Engineer: A phenylalanine juts from a helix beside acidic residues on our target, ribosome-binding factor A from Thermoprotei.

Target: MIEKDRERLLRKALEEFRDEVLKIKGVVSVIIPDEEFYESNVLVILSKIDREILERIMKIKFLIEDRYKEEIMISPYIALEGEDIVSKIEETSRGGYKRS

Starting minibinder: MSEAEEEYRALLEEFPPEDVEEVEELVQMLLRRAKRIIERVEEEEEELDEEEIERAALMARRYVREALRLLRRLSR

Backbone model:
């Protein structure tokens, strides 16, 4: 697969992931930043750490990755409301700040 | 592939799969996916080109890193 096609598929897969994960009770928000961070490509913000919520998130990840024949990888970073990483990623994404 | 393979093997020495039944199922699922990727590369090395090997190494490393992060969250 051509690299720019993979980038397009990844964006589509991340948007599908976000849409499904947002349906889970306990998920506060899901942010797809412009650039990867800590080898992750999507931030999932929870109200609490709960095994059932984590299971549902990971099953959604695997289901989507399998549907795309592992041509893309969804790498979620799990955070709680109020953690520093949330403020850092929101600041970078909202500001329209681009490095590339 | 050596960096991802090294991280995977180091994790297995600290947390062998057979001894991690008390670890959450999700950590095991992530590690099993990394293992399958590493085994596929080892078994099919002559059939894979350099780009495919590099991509597989990246994917395996990310599964291991995701497993470590999840383990830390669940250990608290």
């Amino acid at each position: 697969m051509i690299e720019k096609d993979r980038e397009r598929l990844l964006r589509k897969a991340l948007e599908e992931f976000r849409d499904e994960v947002l349906k889970i009770k306990g998920v506060v928000s899901v942010i797809i930043p412009d650039e990867e961070f800590y080898e992750s490509n999507v931030l999932v913000i929870l109200s609490k750490i709960d095994r059932e919520i984590l299971e549902r998130i990971m099953k959604i990840k695997f289901l989507i990755e399998d549907r795309y024949k592992e041509e893309i990888m969804i790498s979620p970073y799990i955070a709680l409301e109020g953690e520093d990483i949330v403020s850092k990623i929101e600041e970078t994404s909202r500001g329209g700040y681009k490095r590339s | 592939m050596s960096e991802a393979e090294e991280e995977y093997r180091a994790l297995l020495e600290e947390f062998p799969p057979e001894d991690v039944e008390e670890v959450e199922e999700l950590v095991q699922m992530l590690l099993r996916r990394a293992k399958r990727i590493i085994e596929r590369v080892e078994e099919e090395e002559e059939e894979l080109d350099e780009e495919e090997i590099e991509r597989a190494a990246l994917m395996a490393r990310r599964y291991v890193r995701e497993a470590l992060r999840l383990l830390r969250r669940l250990s608290r």

Analyst: All structures and outcomes here are computed, with no experimental confirmation.

Engineer: Binder L30 rests on target F62, and binder R65 pairs with target E39. Does L30→K/R65→E strengthen, weaken or preserve binding?

Analyst: Weakens it greatly, by this estimate. No reliable pose emerges. Charge beside the ring and repulsion from target E39 could both contribute.

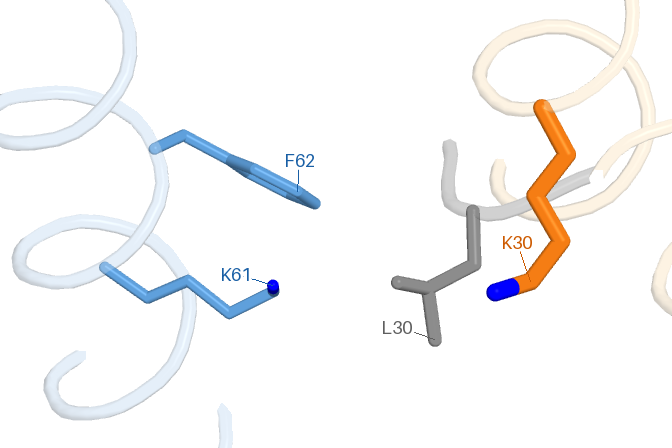
L30→K overlaid on the earlier pose near target K61 and F62, with old side chain gray, new orange and target blue. Dashes in these pictures mark polar contacts in a single prediction; the description keeps to bonds found in a majority of the models.

Engineer: Binder R33 meets target F62, E65, D66 and E70; binder R69 meets target Y38, S40 and Y77. Is R33→A/R69→Y likely to hurt?

Analyst: Yes, likely badly. Placement becomes uncertain, perhaps because alanine cannot bridge those acids.

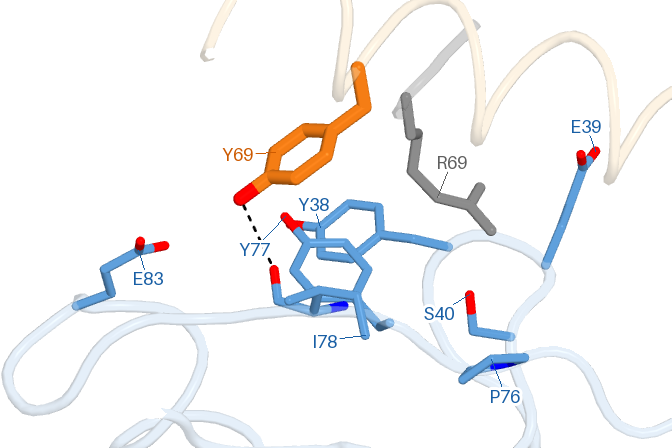
R69→Y near target Y38, S40 and Y77.

Engineer: Binder L26 lies against target L54, E55 and M58; binder Y63 hydrogen-bonds target E65. How would L26→Y/R33→I/Y63→R change engagement?

Analyst: Predicted engagement falls sharply, without a dependable pose. Losing binder R33's salt bridges is again a suspect.

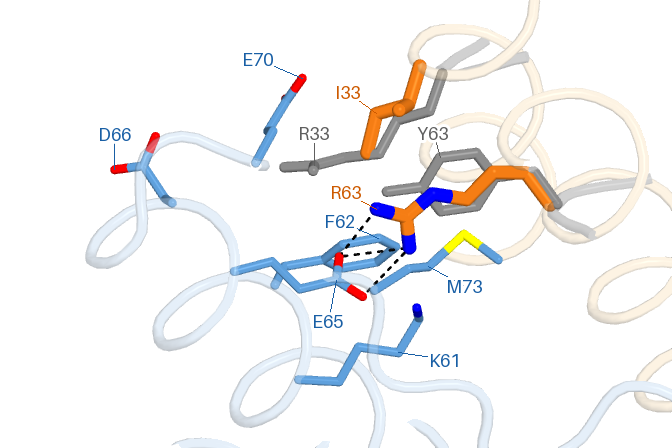
Y63→R/R33→I near target F62, E65 and M73.

Engineer: Binder E24 pairs with target R51, binder R62 with target E36. Your verdict on E24→P/R62→K?

Analyst: Unfavourable; predicted binding drops. Lysine keeps its salt bridge, but proline only grazes target R51 and may disturb its own helix.

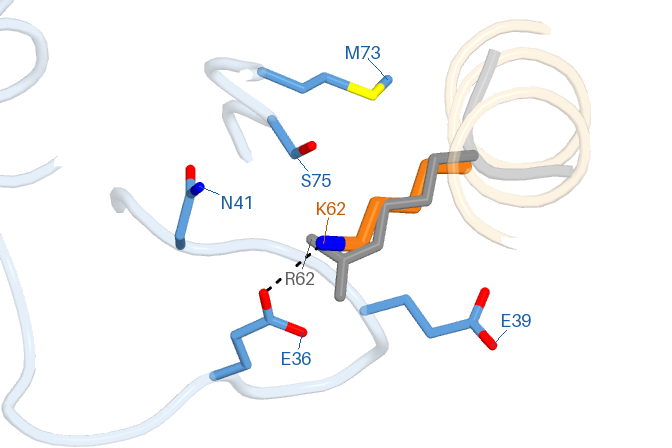
R62→K near target E36, E39 and M73.

Engineer: Binder R55 contacts target R6 and E71; binder E66 bonds to target K61 and S75. Your estimate for R55→T/R65→M/E66→L?

Analyst: Much weaker predicted binding, with no settled pose. Shedding several polar contacts together may be too costly.

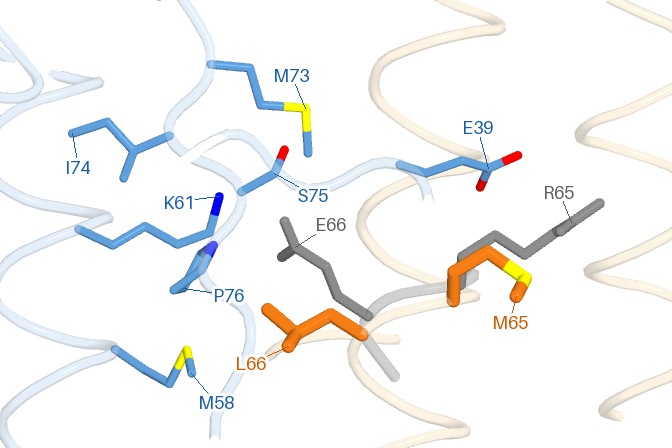
E66→L/R65→M near target E39, K61 and S75.

Engineer: Would E66→K/R69→S hurt, replacing the partners of target K61 and Y77?

Analyst: Yes, probably severely. The candidate cannot be placed reliably; lysine may repel target K61, and serine lacks arginine's reach.

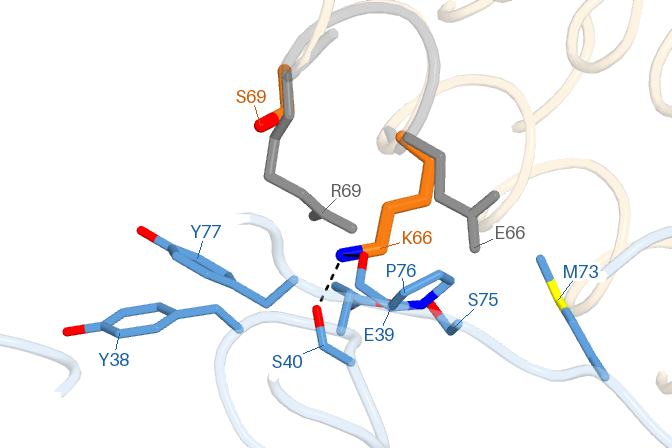
E66→K/R69→S near target S75 and Y77.

Engineer: How would L26→F/R69→H, at the contacts with target M58 and Y77, change engagement?

Analyst: It strengthens predicted engagement, making this candidate the incumbent. Phenylalanine keeps leucine's partners, perhaps covering them more fully. Histidine lies against target Y77 and I78, hydrogen-bonding the latter's backbone in place of binder R73. Either swap could be responsible.

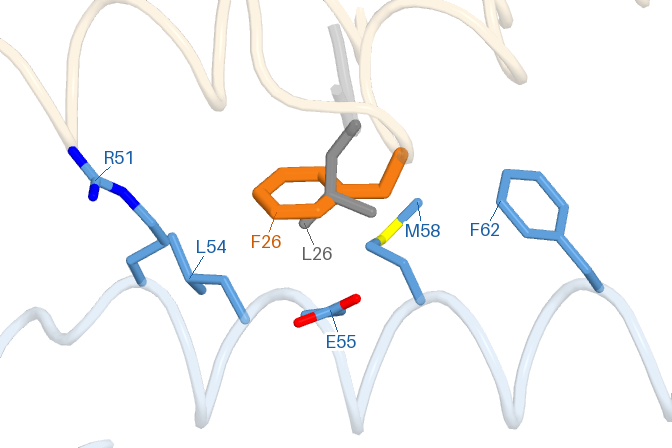
L26→F near target L54, E55 and M58.

Engineer: Binder M29 touches target F62; binder M59 touches target E70 and M73. Your verdict on M29→W/M59→Y?

Analyst: Neutral; predicted binding is about flat, so the incumbent stays. Tryptophan adds target K59 and tyrosine bonds to target E71's backbone, but these contacts bring no evident benefit.

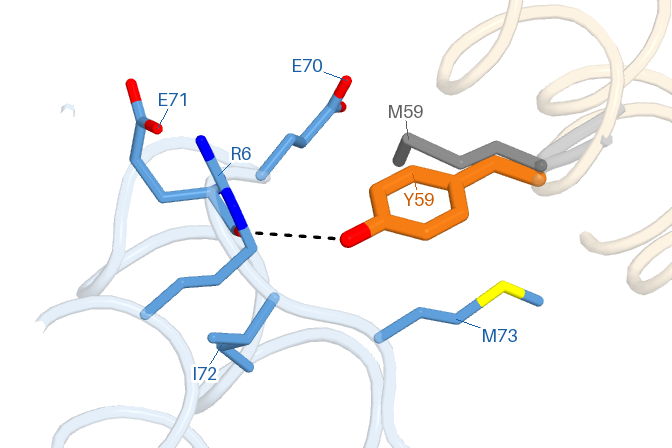
M59→Y near target E71, I72 and M73.

Engineer: Binder R40 and A56 lack steady contacts, while R62 meets target E36, E39 and M73. Does R40→K/A56→L/R62→K strengthen, weaken or preserve binding?

Analyst: Roughly preserves it, by this estimate, and is not kept. The first two only brush target E70. Binder K62 retains the bridge to target E36, suggesting either positive residue serves.

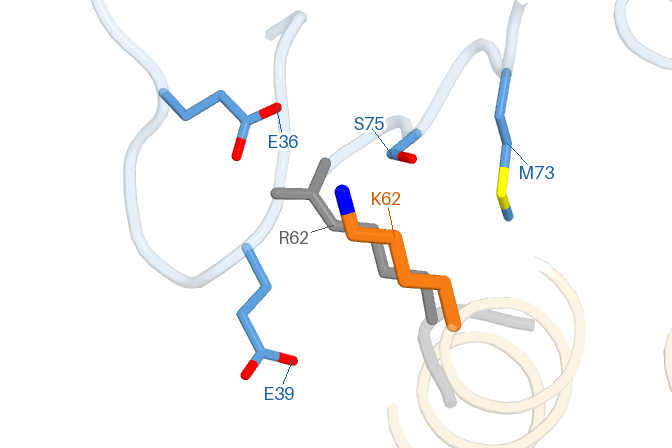
R62→K near target E36 and M73.

Engineer: Binder L74 rests on target R51 and L54, and binder R33 still bridges the acids. Is R33→L/L74→E likely to hurt?

Analyst: Yes, likely a great deal, with no trustworthy pose. Plausibly both are mismatched: hydrocarbon among acids, and charge against leucine.

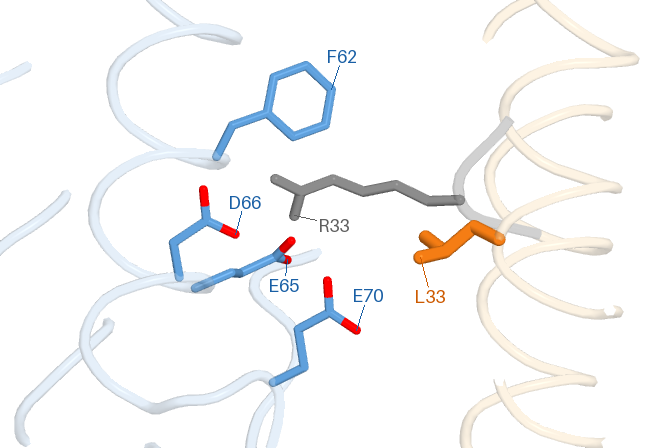
R33→L overlaid on the earlier pose near target F62, E65, D66 and E70.

Engineer: How would Y63→N/E66→Q, replacing the partners of target E65, K61 and S75, change engagement?

Analyst: Predicted engagement is about unchanged, and the incumbent stands. Asparagine skims target M73; glutamine reaches target M58 and P76's backbone. The old bonds seem dispensable, or the new contacts compensate.

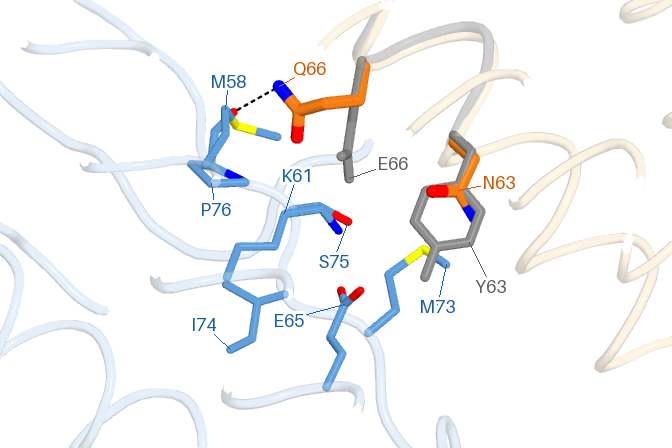
E66→Q/Y63→N near target M58, M73 and P76.

Engineer: Binder F26 covers target L54, E55 and M58; binder R62 pairs with target E36. Your verdict on F26→M/R62→N?

Analyst: Unfavourable; modelled binding goes down. Methionine loses target L54, and asparagine trades the salt bridge for a hydrogen bond to target S75. Either loss could matter.

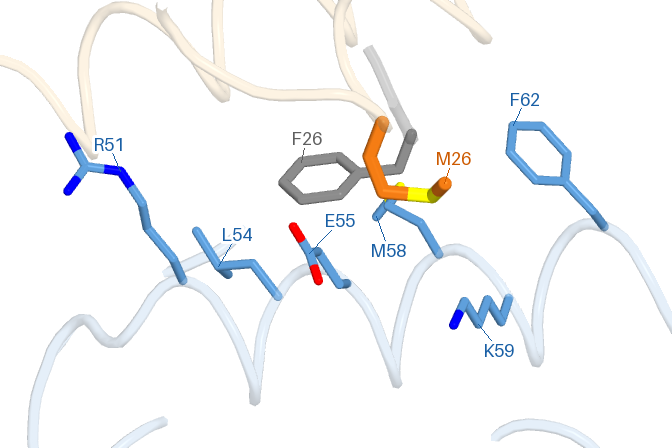
F26→M near target L54, E55 and M58.

Engineer: Binder R73 touches target I49 and pairs with target E83. Your estimate for F26→N/R73→T?

Analyst: Weaker binding is expected. Asparagine touches target M58 and F62 but leaves L54, probably suiting that greasy patch poorly. Threonine meets target I49 and I78, while binder R76 takes over the salt bridge.

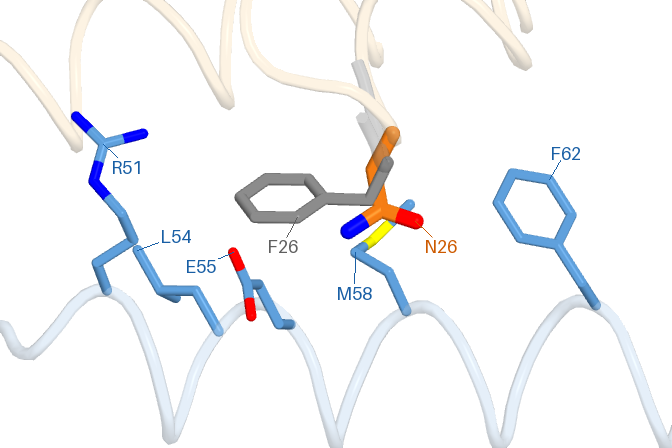
F26→N near target L54, M58 and F62.

Engineer: Binder A34 has no steady contact, E66 bonds to target K61 and S75, and binder L70 touches target L54 and M58. Would A34→G/E66→F/L70→S hurt?

Analyst: No, it is predicted to help, and becomes the incumbent. Phenylalanine settles against target K61, P76 and I78, serine hardly reaches target L54, and glycine has no steady partner. Nonpolar packing may outweigh the lost bonds, though no swap is isolated.

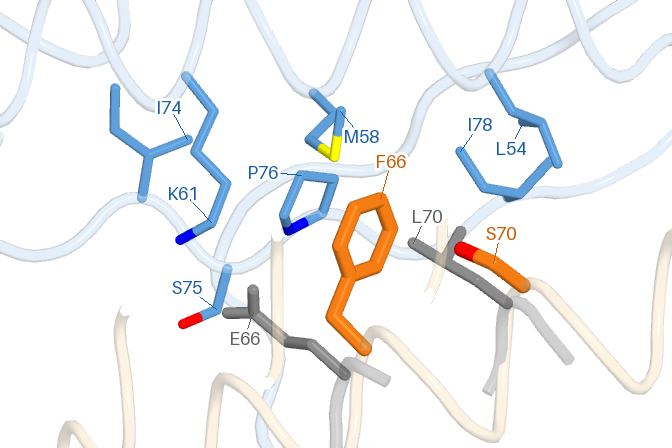
E66→F/L70→S near target L54, K61, P76 and I78.

Engineer: Binder E22 pairs with target R51, which binder V23 grazes. How would E22→T/V23→L/F26→V change engagement?

Analyst: It greatly weakens predicted engagement. The first two lose target R51, although binder E24 picks it up. Valine keeps phenylalanine's partners but presumably covers them less well.

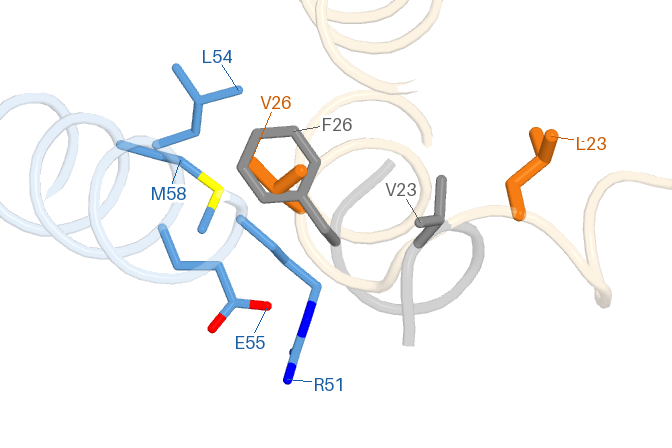
F26→V/V23→L near target R51, L54 and M58.

Engineer: Binder R33 now bridges target D66 and E70; binder M59 touches target E70 and M73. Your verdict on R33→E/M59→H?

Analyst: Very unfavourable; predicted binding plunges. Histidine adds a hydrogen bond to target E65. Glutamate still touches target F62 but loses the bridges, and probably repels those acids.

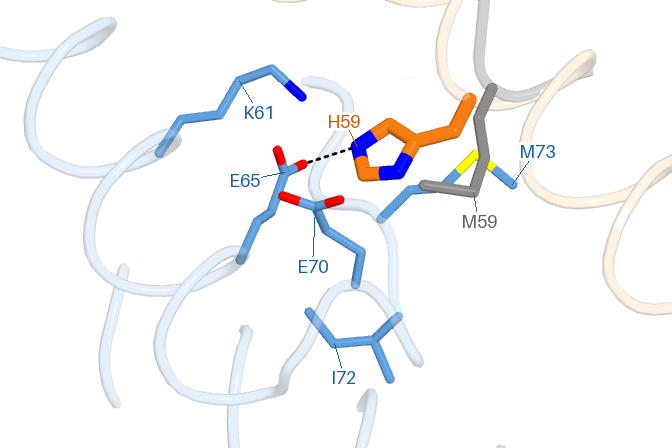
M59→H near target E65, E70 and M73.

Engineer: Binder L48, in a loop, has no steady contact; F66 touches target K61, P76 and I78. Does L48→M/F66→L strengthen, weaken or preserve binding?

Analyst: Strengthens it, by this estimate, and both swaps stay. Methionine gains no partner, while leucine nestles against target M58, K61 and P76, possibly fitting better. Binder R33 also regains target E65. The earlier setback involving E66→L may therefore reflect its companion swaps or different surroundings.

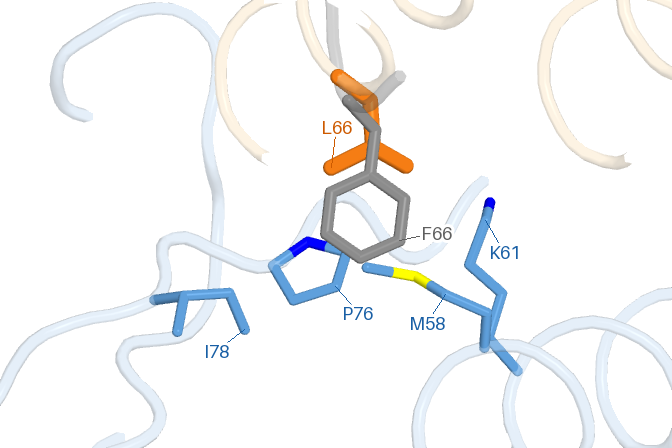
F66→L near target M58, K61 and P76.

Engineer: Which design comes out best?

Analyst: That candidate, predicted to bind far better than the start, with a confidently modelled interface. It carries L26→F/A34→G/L48→M/E66→L/R69→H/L70→S.

Final sequence: MSEAEEEYRALLEEFPPEDVEEVEEFVQMLLRRGKRIIERVEEEEEEMDEEEIERAALMARRYVRLALHSLRRLSR

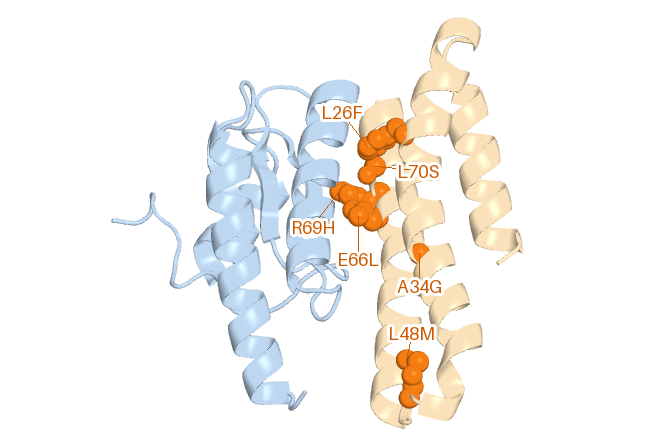
The final complex, target pale blue and binder pale orange, with changed side chains as orange spheres.

Engineer: What does this target want from a binder?

Analyst: The predictions favour two helices presenting a nonpolar centre edged with complementary charges. In the centre, that means phenylalanine at binder position 26 over target L54 and M58, leucine at binder 30 against target F62, and leucine at binder 66 beside target P76. Binder L74 extends that surface, and binder H69 supplies a ring that can hydrogen-bond target I78's backbone.

Around the edge, they favour binder R33 among target E65, D66 and E70, a positive residue at binder 62 for target E36, and an acid facing target R51.

They argue against replacing binder R33, since every candidate lacking it fares far worse, and against shrinking binder F26 or putting charge at binder 30 or 74. Because the swaps always come in groups, each single-position preference remains an inference.